Q: The target is a NadR-type nicotinamide-nucleotide adenylyltransferase from Bacteroidota, possibly just one domain of it.

Target sequence: MAKTTEHAQNQLIKIVLFGPESTGKTTLAQSLANYYQTNWVEEFARDYLQKKYDDSGLICEPKDIMPIVEGQLKLEKKKALNAKKFLFCDTNPLQTYVYANAYYTNYENKRLKTILNQLDYQLYFLTNIDTPWVEDDLRDKPTERHKMLKLFSDELKARNLNFIMLSGNENQRLQQAITYIDKLF

Starting minibinder: NDEELAASRRKERKVRRWLRRARRKKRAVVRALEEGGAEDREELEELARKYAFEIWSLKLILSAVLAKQ

Backbone model:
Amino acid sequence: MAKTTEHAQNQLIKIVLFGPESTGKTTLAQSLANYYQTNWVEEFARDYLQKKYDDSGLICEPKDIMPIVEGQLKLEKKKALNAKKFLFCDTNPLQTYVYANAYYTNYENKRLKTILNQLDYQLYFLTNIDTPWVEDDLRDKPTERHKMLKLFSDELKARNLNFIMLSGNENQRLQQAITYIDKLF
Amino acid sequence: NDEELAASRRKERKVRRWLRRARRKKRAVVRALEEGGAEDREELEELARKYAFEIWSLKLILSAVLAKQ
């Protein structure tokens, strides 16, 4: 019955793929959703920023942070309607906050703080920077990649969030994730 | 459709040029910070953050453009 399905989806186990750019988060989210026969949530910022660029020739600005955060949450609710037990999120509002905090001196937003304090995710997979290949234009220098990984890791630790770092190639990361998910849930 | 792909390729080239320019400017700022003059430190750090943010935004746009080709 559709009403019973809606109630069940409010109790989904939400698992976030979290970490620096080009660390395989999207591929892993898709592979996990396929393995557990459920749904996944794209990184909303990609479509938002492409549309903004198309409409205006501008790139991200501080005023875009909240629309990205709110859009990501709306997309999560939409994708949850077709999920069973698990929902795999290719990033979440905490990821957007880490970038905003790193890149904008004195970025403060009371509404964002409220949202971050109310986030309900059961596990974070932090994707390590030991990925094999990224094209030159998308590849950051090693020191920058380590710096960003530390920012993500420090934020998870500061908030006492449950997380596991995934390392290795795509298959190794997938197998690690499945092992932990099956153990914990 | 050929026209949509050609427009996407033009956008890709513009975004790649902007991204490469932003990376060059950030490298110059980081080099200046490493050389150690104290007088401009806060301004250089803010400029480095500005270029890091441009690079991040442009990488997401480039990835979205490429995914649709």

A: All structures and binding outcomes here are computer predictions, not measurements.

Q: What does the binder edit E43A do?

A: The design ranks about the same, so the start remains the running best. Neither glutamate nor alanine at this helix 2 position keeps steady contact with the target, which probably explains the indifference.

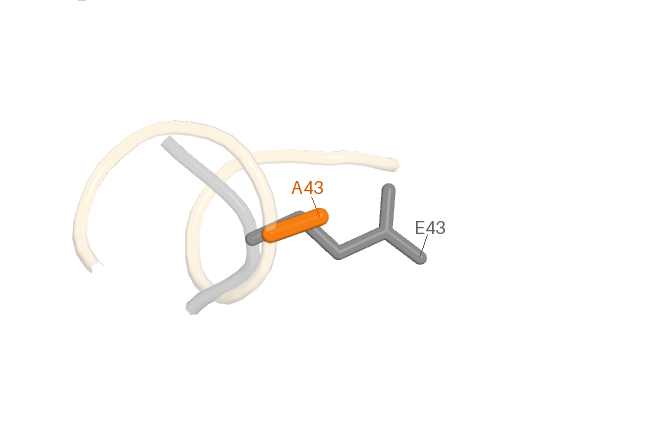
E43A, with the old side chain gray and the new one orange; target residues, blue in these close-ups, are too distant to appear here. Throughout, dashed lines are the polar contacts of just the one model drawn; the text follows the consensus of the predictions, so the two can differ.

Q: What about S63A?

A: It ranks higher and becomes the running best. The helix 2 serine hydrogen-bonds to target R46, whereas alanine rests against that residue. A methyl group may suit the arginine's hydrocarbon stem, and alanine also favors a helix. Elsewhere, binder R23 gains contact with target L138, including a backbone hydrogen bond, so the benefit may not be purely local.

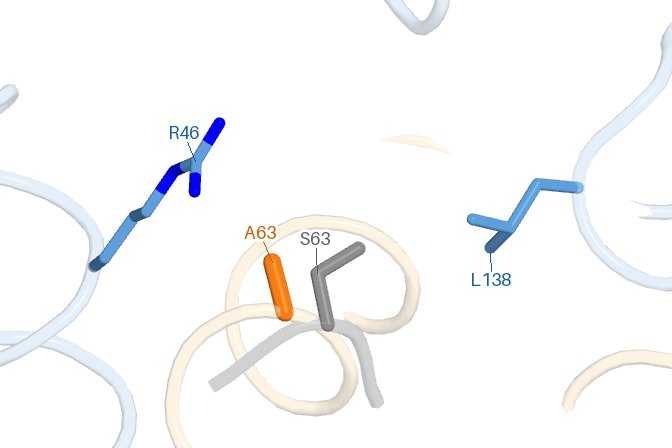
S63A with target R46 and L138.

Q: How does K59I fare?

A: The ranking hardly moves, and the edit is dropped. This helix 2 lysine touches target E21 and forms a salt bridge with D140. Isoleucine keeps E21 and trades the bridge for nonpolar contact with target L138, apparently an even exchange.

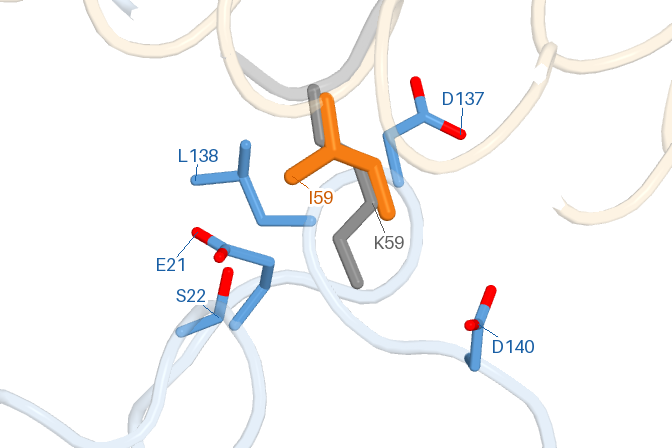
K59I with target E21, L138 and D140.

Q: And A64L?

A: It is predicted to bind much more weakly, so alanine stays. In helix 2, A64 sits against target R46 and Q50. Leucine touches both and reaches D47 too, while binder R23 loses its hold on target L138. The likely problem is bulk, forced against a polar stretch of target helix where a methyl already fits.

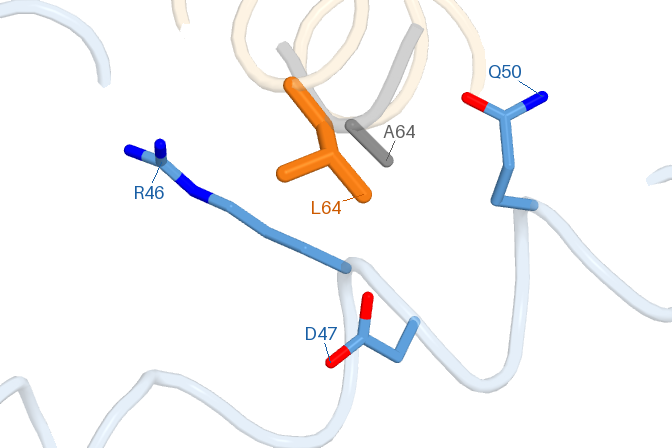
A64L with target R46, D47 and Q50.

Q: What comes of V15L?

A: This design ranks higher and takes over as the running best, carrying S63A + V15L. Valine and leucine both lean from helix 1 onto target Y53. With no new partner to explain the gain, one possibility is that the longer leucine covers the ring better; it is also the better helix former.

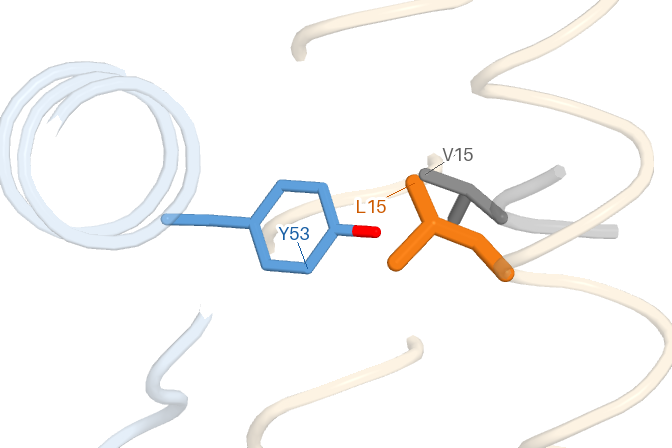
V15L with target Y53.

Q: How does L58Y compare?

A: It ranks lower and is set aside. Either side chain touches target I59 from helix 2, but with tyrosine, binder K11, W18 and S57 lose their packing against target Y53, I59 and C60, respectively. The larger ring seems to unsettle its neighbors.

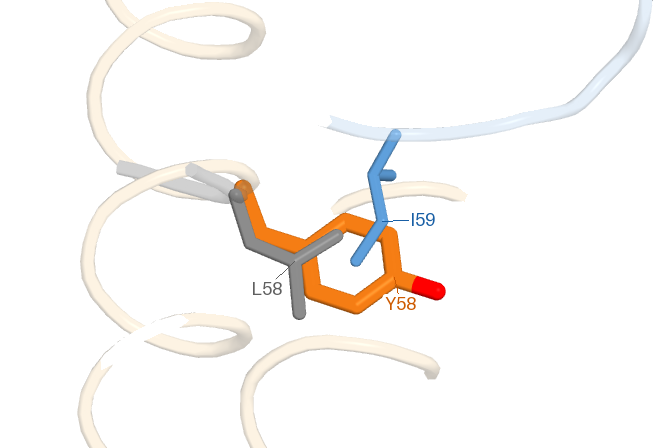
L58Y with target I59.

Q: What does K59I do now that L15 is present?

A: It ranks level with the running best, and lysine stays. Isoleucine again gives up the salt bridge to target D140, this time touching only E21. Since no new contact replaces it, the bridge looks dispensable.

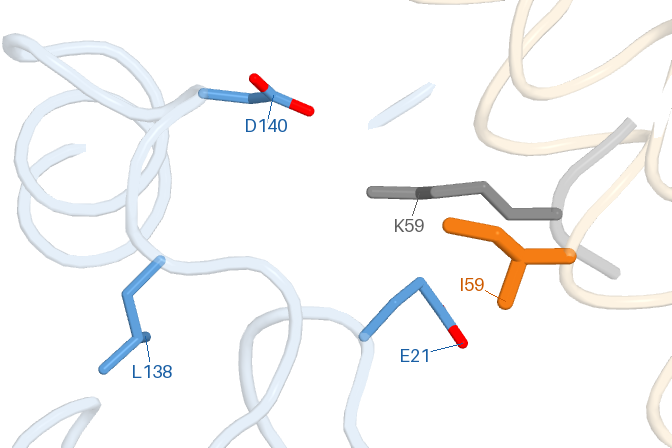
K59I in the V15L background, with target E21, L138 and D140.

Q: What about K26Y?

A: Predicted binding is essentially unchanged, and the edit is not kept. The helix 1 lysine pairs with target E144, while tyrosine lies against it. Neighboring binder R27 takes up a salt bridge to E144, which may compensate.

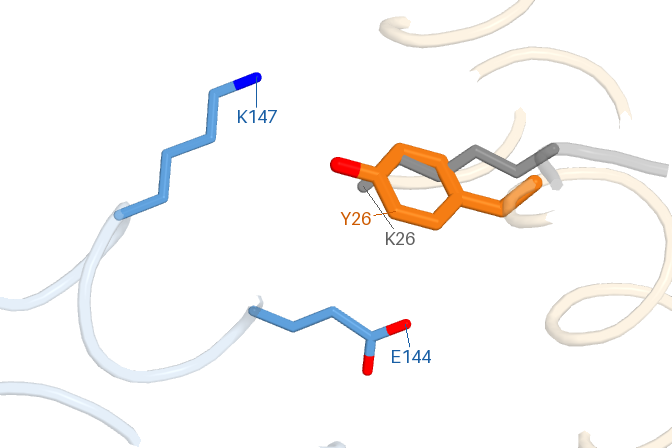
K26Y with target E144 and K147.

Q: And F53G?

A: The design is predicted to bind more tightly, and F53G joins S63A + V15L in the running best. The helix 2 phenylalanine contacts target C60, E61, Y103 and Y104, whereas glycine only grazes Y103. Lost contacts do not explain a gain, and glycine usually destabilizes helices. Perhaps the ring crowds this spot and the helix settles better without it.

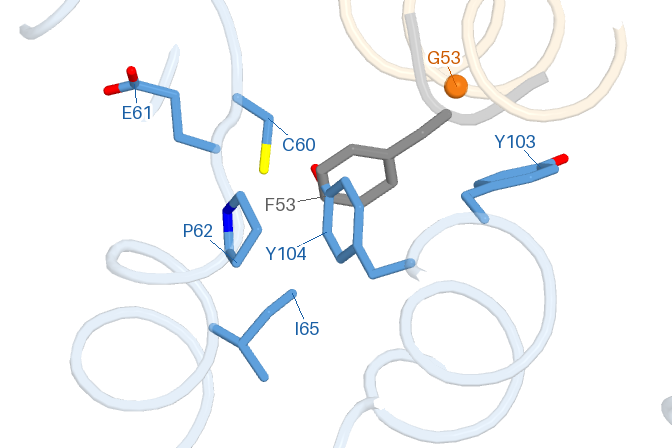
F53G with target C60, E61, Y103 and Y104.

Q: What happens with R20N?

A: It ranks about the same, so arginine remains. The salt bridge from this helix 1 position to target D137 disappears, and asparagine finds no lasting partner. Binder R23 also pairs with D137, possibly making R20 redundant.

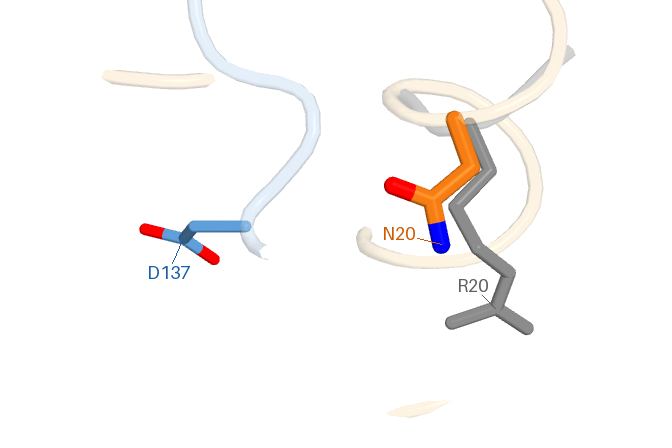
R20N with target D137.

Q: How does A52G fare?

A: There is no real change in rank, and alanine is retained. Its methyl meets target Y103 from helix 2, a ring that glycine hardly reaches. Binder R49 gains contact with Y103, perhaps covering the small loss.

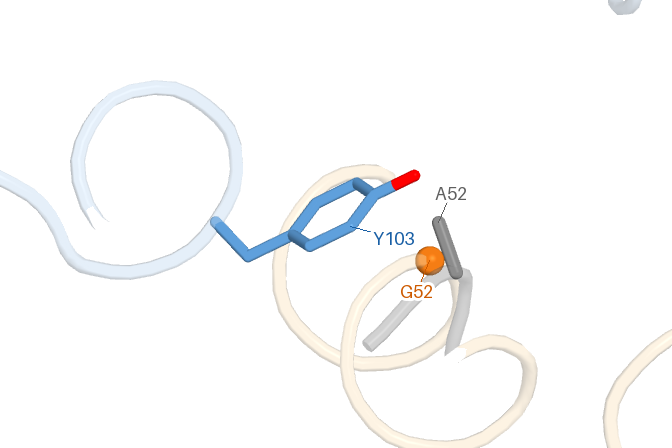
A52G with target Y103.

Q: What does L60I do?

A: It comes out even and is not carried forward. The helix 2 leucine nestles against target R46 and L49, and isoleucine adds E21 and A45. However, binder W56, I61 and A63 lose touch with target E21, Q50 and R46, respectively. Branching nearer the backbone seems to redistribute the packing without improving it.

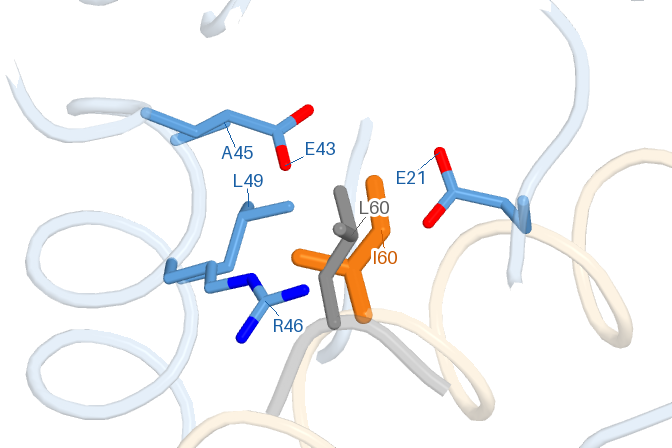
L60I with target E21, A45, R46 and L49.

Q: And E54M?

A: Predicted binding stays about where it is, so the running best stands. Glutamate and methionine both lie against target I59 from helix 2. That contact may need only the hydrocarbon stretch they share, whatever the charge at the tip.

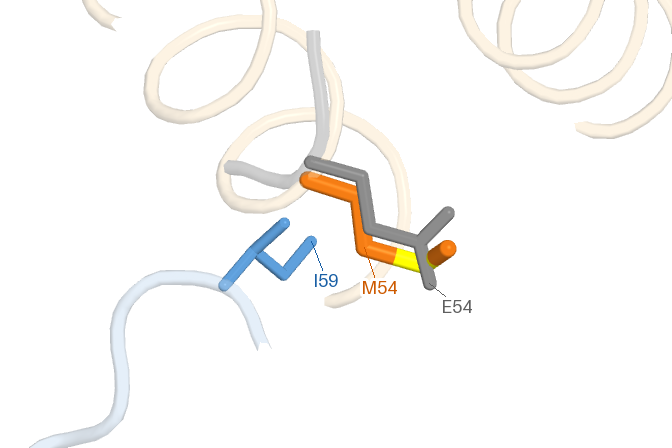
E54M with target I59.

Q: What comes of R23W?

A: The two designs rank alike, and arginine stays. From helix 1, it forms a salt bridge with target D137 and touches L138. Tryptophan instead hydrogen-bonds to D140 and rests on K141, suggesting that this target loop offers comparable alternative footholds.

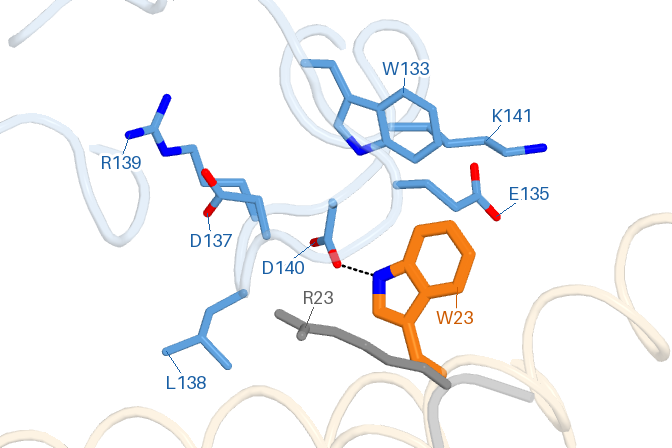
R23W with target D137, L138, D140 and K141.

Q: How does I61F compare?

A: It ranks far lower and is discarded. The helix 2 isoleucine fits among target L49, Q50, Y53 and I59. Phenylalanine keeps only Q50 and Y53, while binder L15 loses target Y53 and binder V65 loses Q50. The rigid ring probably cannot enter this mostly hydrophobic recess and pushes nearby contacts apart.

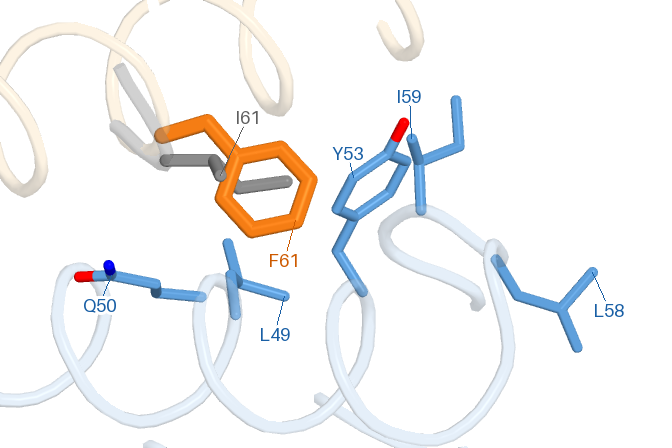
I61F with target L49, Q50, Y53 and I59.

Q: Which design is best overall?

A: The one carrying V15L + F53G + S63A, which is predicted to bind much more tightly than the start.

Its sequence: NDEELAASRRKERKLRRWLRRARRKKRAVVRALEEGGAEDREELEELARKYAGEIWSLKLILAAVLAKQ

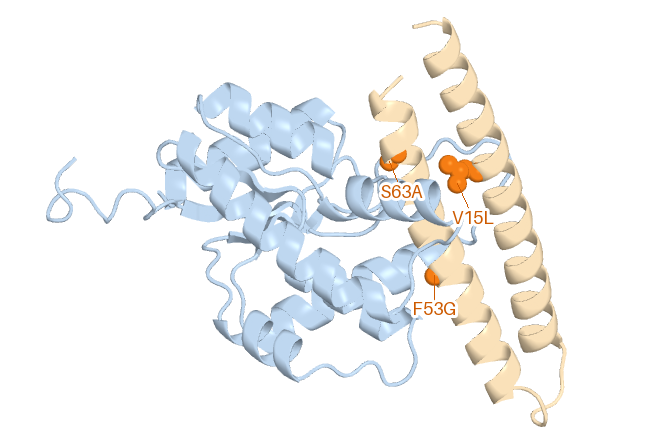
The final complex, with the target pale blue, the binder pale orange and the side chains that differ from the start as orange spheres.

Q: What does this target want from a binder?

A: The predictions favor closely fitted, mostly nonpolar side chains along helix 2. Binder I61 fills the recess among target L49, Q50, Y53 and I59, with L58 beside it on I59, and both do better than the aromatic replacements tried. Position 60 accepts leucine or isoleucine against target R46 and L49. From helix 1, leucine at 15 is preferred to valine on target Y53.

Small residues are favored at three helix 2 positions: alanine over serine at 63 and over leucine at 64, both facing target R46, and glycine over phenylalanine at 53, near target Y103.

Other contacts appear in the model but go untested. Binder W56 spans target E21, C60, Y99 and Y103, W18 covers Y53 and I59, and S57 hydrogen-bonds to the C60 backbone. Binder K11 and K68 pair with target D54 and D47, respectively.

The charged binder residues at 20, 23, 26, 54 and 59 can each be replaced with little predicted effect, so shape appears to matter more than any one of those charges. Above all, the predictions favor avoiding added bulk at 61 and 64, and to a lesser degree at 58, even where a larger side chain would touch more of the target.